# Antibody Fv variants against an N-acetyltransferase domain-containing protein

Target, an N-acetyltransferase domain-containing protein: MSKLEIDWSQALPIHMESLAELRAVVLRDDLTRLGRFDEYKVRQRFRDAFEPNDTWLIEVEGKIAGCVALKPDTNDYTLEHFYIDPVYQGQGIGSQTLEQLLAQSHLQNKVVHLNVLQGSPARRLYERFGFTLDREDEVDIFMSRTI

Starting Fv, with its heavy chain (HC) and light chain (LC) each numbered sequentially: VH: DVQLQESGPSLVKPSQTLSLTCSVTGDLLDLNVMSWIRKFPGNRLEYMGYVFDDEFKYYNPSLKSRISITRDTSKNQYYLDLNSVTTEDTATYYCANWSGRYWGQGTLVTVSA VL: DIVLTQSPATLSVTPGNSVSLSCRASQSIEWTLHWYQQKSHESPRLLIKYTDRLRSGIPSRFRGRGRGTRFRLSINSVETEDFGMYFCQQTRGGLLTFGGGTKLEIK

In silico complex, binder last:
């Protein structure tokens, strides 16, 4: 009964503005705490970095619940833009997404890198999935895992 | 609950335009991208194209001189027009959302004199 | 353009036995290969996305694998409900395309 049904689909250029808005919503509290929230910059940084071909929509019953990007570099990958809409948080969608993402056969024996904002609850999620600290500064924590 | 349903004529004469409607019931996302797919006798599937709005759409190159896919957001409907049909356009026509999660039931269109 | 070739065209199996269906791409599509099932009088149903991501609600007896140009769909211990058509689809190229299908039928 509590079975969560998520679906993956390729992001398209038309999704840029809705995902930029999602970034602003998801990161507002963390960036405000860090003194770094700016209405324009939070959205514009997403727009500048958005690569639809490397980005997937996470859907629940036909509605966009979030997104995730996995950008390749030579022999490694960078996980970024992992946002779950607050409406869908607390329902295991983030954990299920990460589980399915990391189980992909083409990632086996590859290193996946990511960063997360200082104080973000997402750090604990990544640690549960075997990511370990590489370095950190005042704003970001950089983590990685060999899959 | 989201449902898709195709409607339109079941018989079209050669050289005419085949026009179909995909009606959506239930709550669709504003960012919905709708695809049209057809299945020929003999079970071959062909992806025909998709539409988001008047400016963002894609057509299968083999059809692009004859096909138009459009939407009417006020009616929650999507349209397929295929010009200059021949008997080779006889098929079951489906609409489906971008992720492939929702499909209509399909409508058989026969092109015959 | 990318052509998907499915084999065999028809596969007859006694329920309880296991089968494997092939899909071959004319050029590399990396891992962007999906599998659909279509039973008689039904619309296509998505089983697997991106080579090996089983959709929620699909029985674990279905499994996908492959990369590049060669892909397979396996069904362990075929059930009577599994008979029907199976199509592969690719989404890497500019044109989304389907394979020609494999009919799974009772032996």
């Amino acid at each position: 009964m509590s079975k969560l049904e998520i679906d993956w689909s390729q992001a398209l250029p038309i999704h840029m503005e809705s995902l930029a808005e999602l970034r602003a919503v998801v990161l507002r509290d963390d960036l405000t705490r860090l003194g770094r929230f700016d209405e324009y910059k939070v959205r514009q940084r997403f727009r500048d970095a958005f690569e639809p071909n490397d980005t997937w929509l996470i859907e629940v019953e036909g509605k966009i619940a979030g997104c995730v990007a996995l950008k390749p570099d030579t022999n490694d990958y960078t996980l970024e833009h992992f946002y779950i809409d607050p409406v869908y948080q607390g329902q295991g969608i983030g954990s299920q997404t990460l589980e399915q993402l990391l189980a992909q056969s083409h990632l086996q024996n590859k290193v996946v890198h990511l960063n997360v904002l200082q104080g973000s609850p997402a750090r604990r999620l990544y640690e549960r999935f075997g990511f370990t600290l590489d370095r950190e500064d005042e704003v970001d924590i950089f983590m990685s895992r060999t899959i | 609950d989201v449902q898709l349903q195709e409607s339109g004529p079941s018989l079209v004469k050669p050289s005419q335009t085949l026009s179909l409607t995909c009606s959506v019931t239930g709550d669709l996302l504003d960012l919905n991208v709708m695809s049209w797919i057809r299945k020929f006798p003999g079970n071959r599937l062909e992806y025909m194209g998709y539409v988001f709005d008047d400016e963002f759409k894609y057509y299968n190159p083999s059809l692009k001189s004859r096909i138009s896919i459009t939407r009417d957001t006020s009616k929650n409907q999507y349209y397929l027009d295929l010009n200059s049909v021949t008997t080779e356009d006889t098929a079951t026509y489906y609409c489906a959302n971008w992720s492939g999660r929702y499909w209509g039931q399909g409508t058989l269109v026969t092109v015959s004199a | 353009d990318i052509v998907l070739t499915q084999s065999p065209a028809t596969l007859s199996v006694t329920p309880g036995n296991s089968v494997s269906l092939s899909c071959r791409a004319s050029q590399s599509i990396e891992w962007t290969l999906h599998w659909y099932q279509q039973k008689s009088h039904e619309s296509p149903r998505l089983l697997i996305k991106y080579t090996d991501r089983l959709r929620s609600g699909i029985p674990s007896r279905f499994r996908g694998r492959g990369r590049g140009t060669r892909f397979r769909l396996s069904i362990n211990s075929v059930e009577t409900e599994d008979f029907g058509m199976y199509f592969c689809q690719q989404t890497r190229g500019g044109l989304l395309t389907f394979g020609g299908g494999t009919k799974l039928e009772i032996k």

Binding was never measured; all structures and outcomes here were computed by a structure prediction model.

## 1. HC p.Asp30Leu

The first variant carried HC p.Asp30Leu, and predicted binding to the target dropped sharply from that of the starting design. HC Asp30, in CDR-H1, had no consistent contact with the target, yet with leucine there the model could not place the binder reliably. The contacts did not explain the loss, although a hydrophobic group in place of a carboxylate may have disturbed the loop.

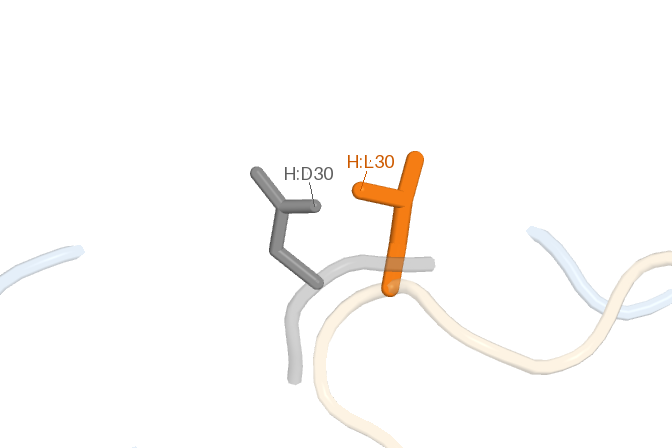
HC p.Asp30Leu, with the old side chain gray and the new one orange; target residues, blue in the close-ups, are too distant to appear here. These views use one predicted model apiece and draw its polar contacts as dashes; the text counts only contacts that most of the models share.

## 2. HC p.Arg101Thr

Swapped into the running best, still the starting design, HC p.Arg101Thr impaired modelled binding. HC Arg101, in CDR-H3, had rested against target Glu5 and formed a salt bridge with it, whereas the variant had no dependable binding orientation. Threonine is short and neutral, so it probably lacked both the reach and the charge to pair with the glutamate.

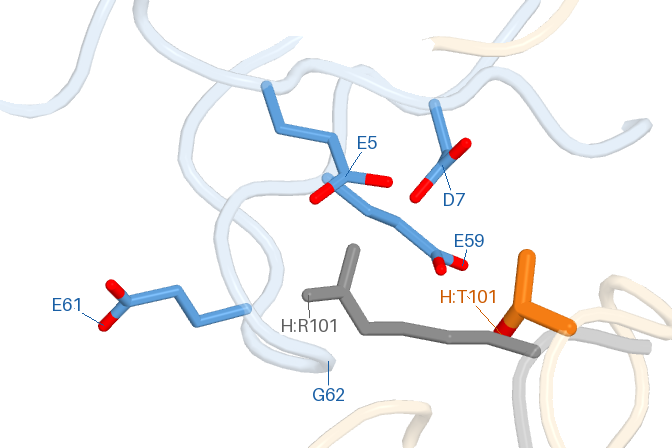
HC p.Arg101Thr beside target Glu5, Asp7, Glu59 and Glu61.

## 3. HC p.Leu31Ile

HC p.Leu31Ile was predicted to make the binder neither tighter nor looser than the running best. HC Leu31, in CDR-H1, had lain against target Ile64; the isoleucine only grazed target Gly62. The two isomers are similarly hydrophobic but branch at different carbons, and this design apparently tolerated the change of shape. The swap was not kept.

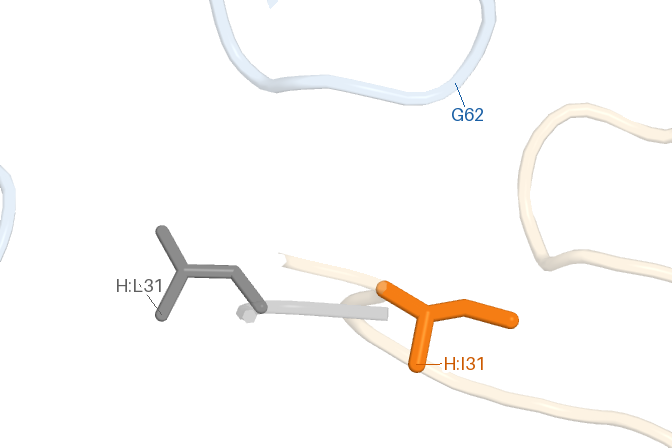
HC p.Leu31Ile near target Gly62, with the old binder superposed on the new pose.

## 4. HC p.Phe56Glu

With HC p.Phe56Glu, the prediction was for a far poorer binder than the running best. The ring of HC Phe56, in CDR-H2, had covered target Leu12, Pro13 and Ile14, and without it the position of the binder became uncertain. These nonpolar side chains offer a carboxylate nothing in return for the water it must shed, which probably made glutamate a poor match.

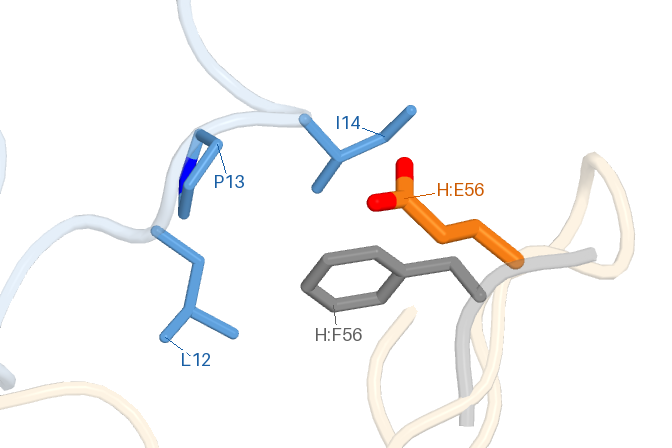
HC p.Phe56Glu with target Leu12, Pro13 and Ile14.

## 5. HC p.Arg101Gln

When HC p.Arg101Gln was tried, modelled binding to the target fell. The arginine's salt bridge and close fit with target Glu5 gave way to a poorly defined complex. Glutamine is longer than threonine and can donate hydrogen bonds, but it is also neutral. Together, the two variants suggested that polarity could not substitute for a long, positively charged side chain, and the arginine stayed.

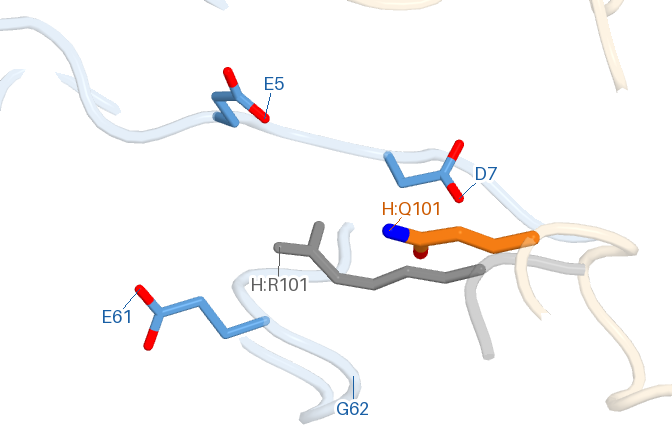
HC p.Arg101Gln near target Glu5, Asp7, Glu61 and Gly62.

## 6. HC p.Leu28Thr

Introduced into the running best, HC p.Leu28Thr boosted predicted binding. HC Leu28, in CDR-H1, had no lasting contact with the target, but the threonine hydrogen-bonded to target Lys63 through both its backbone and its side chain. Elsewhere, HC Asp30 gained a backbone-to-backbone hydrogen bond with target Gly62, and LC Arg55 gained a salt bridge with target Glu5.

A small hydroxyl-bearing residue suits a lysine neighbor better than leucine does, and it may have helped the loop settle against the target. This variant became the running best.

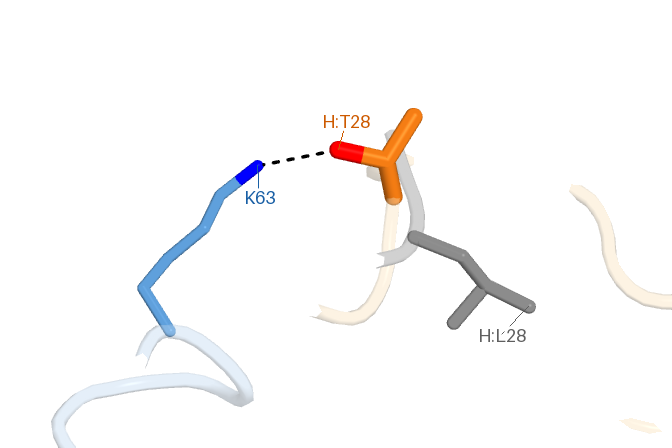
HC p.Leu28Thr next to target Lys63.

## 7. HC p.Asp30Glu

HC p.Asp30Glu left the binder about as tight as the new running best, by the model's estimate. HC Asp30 now sat against target Lys63 and Ile64 and hydrogen-bonded to the backbones of target Gly62 and Ile64. Glutamate, one methylene longer, merely brushed Gly62 and Lys63, while LC Arg67 gained a hydrogen bond to target Tyr77.

That distant gain may have offset the local losses. Set beside the earlier leucine swap, the result hinted that an acidic or polar residue mattered more here than the exact contacts. Aspartate was retained.

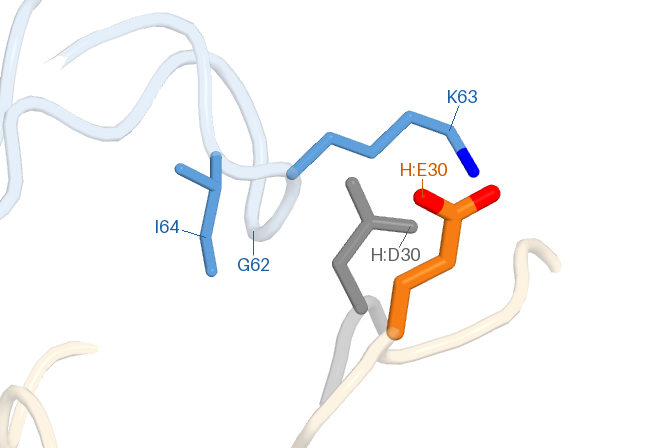
HC p.Asp30Glu alongside target Gly62, Lys63 and Ile64.

## 8. LC p.Lys49Met

LC p.Lys49Met gave what was expected to be a much poorer binder than the running best. LC Lys49, a framework residue just before CDR-L2, had hydrogen-bonded to the backbone of target Trp8. With methionine, no convincing arrangement of the complex emerged. Methionine resembles lysine in length and flexibility but has no charged amino group to offer a backbone carbonyl, the likely source of the loss.

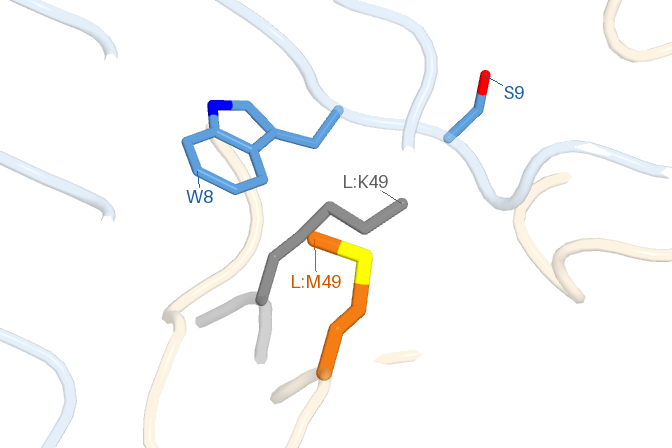
LC p.Lys49Met with target Trp8 and Ser9.

## 9. HC p.Phe56Gln

The next variant carried HC p.Phe56Gln, and computed binding to the target dropped steeply. In the running best, HC Phe56 leaned on target Ile14; the glutamine variant could not be docked with any certainty. Since a neutral amide fared badly as well, the earlier setback with glutamate was probably not due to charge alone. Both swaps took a broad nonpolar surface away from a hydrophobic patch.

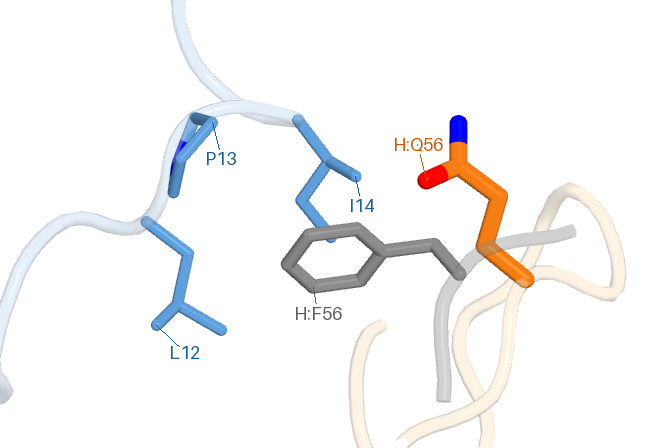
HC p.Phe56Gln superposed on the earlier design's pose, with target Leu12, Pro13 and Ile14.

## 10. HC p.Ser99Leu

Placed in the running best, HC p.Ser99Leu severely impaired predicted binding. HC Ser99, in CDR-H3, had been in only glancing contact with target Asp7, Trp8, Ser9 and Glu59, and the leucine variant found no trustworthy placement. Light contact with several neighbors can indicate a confined space. Leucine was plausibly too bulky and too hydrophobic for this largely polar one.

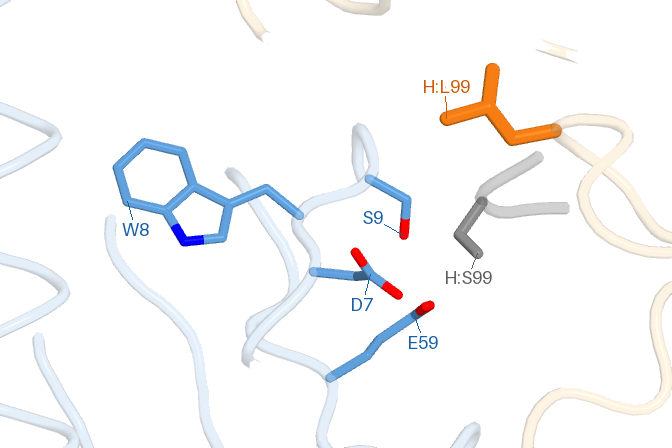
HC p.Ser99Leu among target Asp7, Trp8, Ser9 and Glu59.

## 11. LC p.Lys49Phe

LC p.Lys49Phe made the binder far looser than the running best, according to the model. Phenylalanine could not reproduce the lysine's hydrogen bond to the backbone of target Trp8, and the binding geometry was again unresolved. Neither a flexible nor an aromatic hydrophobic residue had served, which pointed to a need for the lysine's hydrogen-bond donor, its charge, or both.

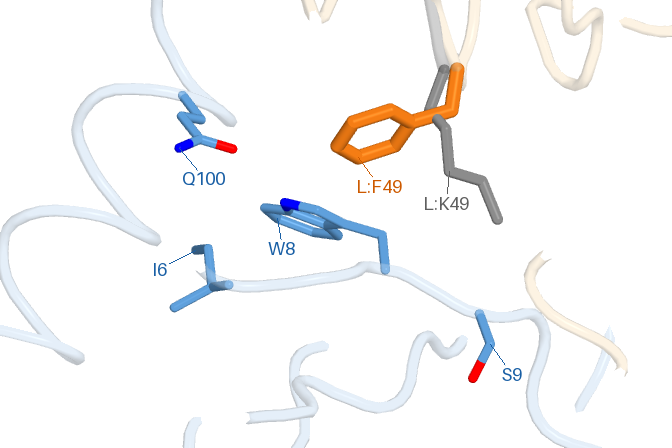
LC p.Lys49Phe superposed on the earlier design's pose, with target Ile6, Trp8, Ser9 and Gln100.

## 12. HC p.Tyr102Lys

With HC p.Tyr102Lys, the binder was predicted to be much poorer than the running best. HC Tyr102, at the end of CDR-H3, had just skimmed target Glu61 and Gly62. A lysine might have paired with that glutamate, but the model reached no firm view of the complex. Such faint contacts hardly accounted for the loss; the ring may instead have supported the loop.

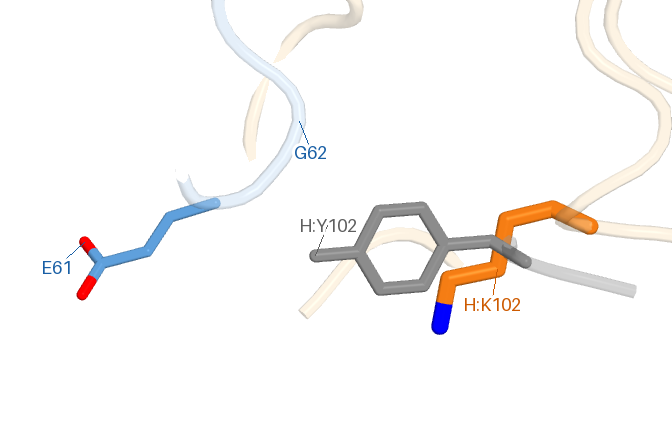
HC p.Tyr102Lys near target Glu61 and Gly62.

## 13. LC p.Gly93Lys

When LC p.Gly93Lys was tried, predicted binding to the target rose sharply. Neither glycine nor lysine at this CDR-L3 position kept a regular contact with the target, and elsewhere HC Arg101 lost its packing against target Glu5. The contacts therefore left the gain unexplained. Replacing glycine may have stiffened the loop, or the added positive charge may have suited the acidic target. The variant became the running best.

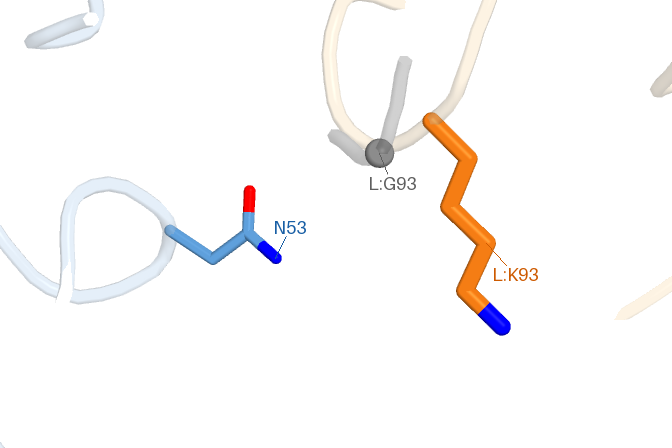
LC p.Gly93Lys in the vicinity of target Asn53.

## 14. HC p.Leu31Ile

Swapped into this running best, HC p.Leu31Ile greatly impaired modelled binding. HC Leu31 had nestled against target His15 and Ile64. Isoleucine kept Ile64 but exchanged His15 for target Leu57 and Glu59, and it was not adopted.

The same swap had made little difference in the starting design. The intervening changes may have seated CDR-H1 in a way that left less tolerance for branching close to the backbone. The effect of even a conservative swap could evidently depend on the rest of the binder.

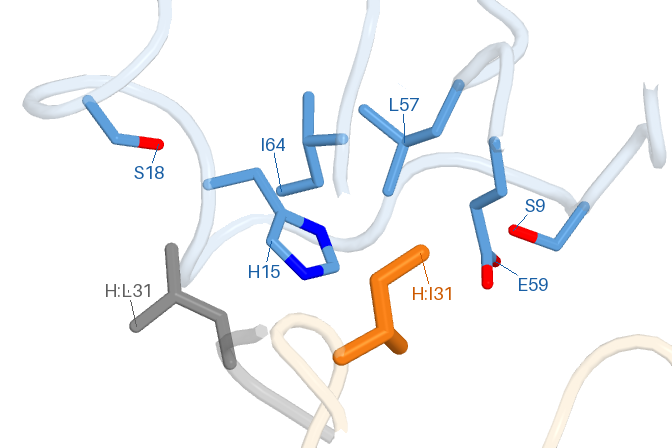
HC p.Leu31Ile with target His15, Leu57, Glu59 and Ile64.

## The final design and the target's preferences

The best design combined HC p.Leu28Thr/LC p.Gly93Lys. It was predicted to bind far better than the starting design, although its modelled interface was only moderately certain.

Final Fv: VH: DVQLQESGPSLVKPSQTLSLTCSVTGDTLDLNVMSWIRKFPGNRLEYMGYVFDDEFKYYNPSLKSRISITRDTSKNQYYLDLNSVTTEDTATYYCANWSGRYWGQGTLVTVSA VL: DIVLTQSPATLSVTPGNSVSLSCRASQSIEWTLHWYQQKSHESPRLLIKYTDRLRSGIPSRFRGRGRGTRFRLSINSVETEDFGMYFCQQTRKGLLTFGGGTKLEIK

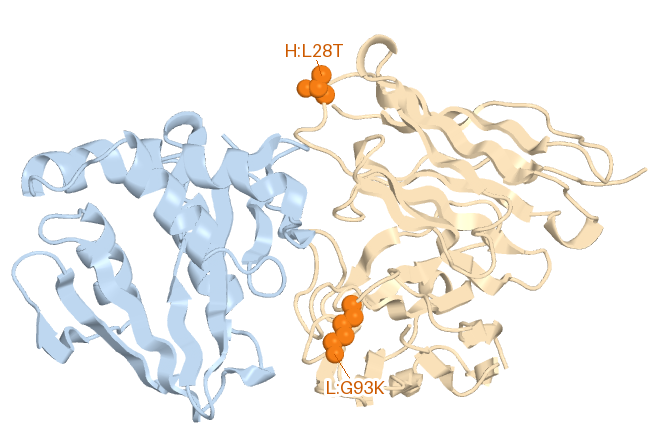
The whole final complex, with the target pale blue, the binder pale orange and the side chains that differ from the start as orange spheres.

The predictions favored nonpolar cover for target Leu12, Pro13 and Ile14, supplied by HC Phe56 with HC Val33, Phe52 and Trp98. They also favored a donor at LC Lys49 for the backbone of target Trp8, and a long cation at HC Arg101 for target Glu5 and Asp7. LC Trp31, Tyr50 and Arg53, which were never varied, lay across the surface formed by target Trp8, Trp56, Gln104 and His106.

Along target Gly62 to Ile64, the preferred CDR-H1 had an acidic residue at HC 30, leucine at HC 31 and threonine at HC 28, although the threonine's hydrogen bonds were not evident in the final complex. Lysine was favored over glycine at LC 93 despite making no persistent contact.

The predictions argued against polar replacements for HC Phe56, hydrophobic ones for LC Lys49 or HC Asp30, and neutral ones for HC Arg101. They also favored keeping HC Ser99 small and HC Tyr102 aromatic, however slight their contacts with the target appeared.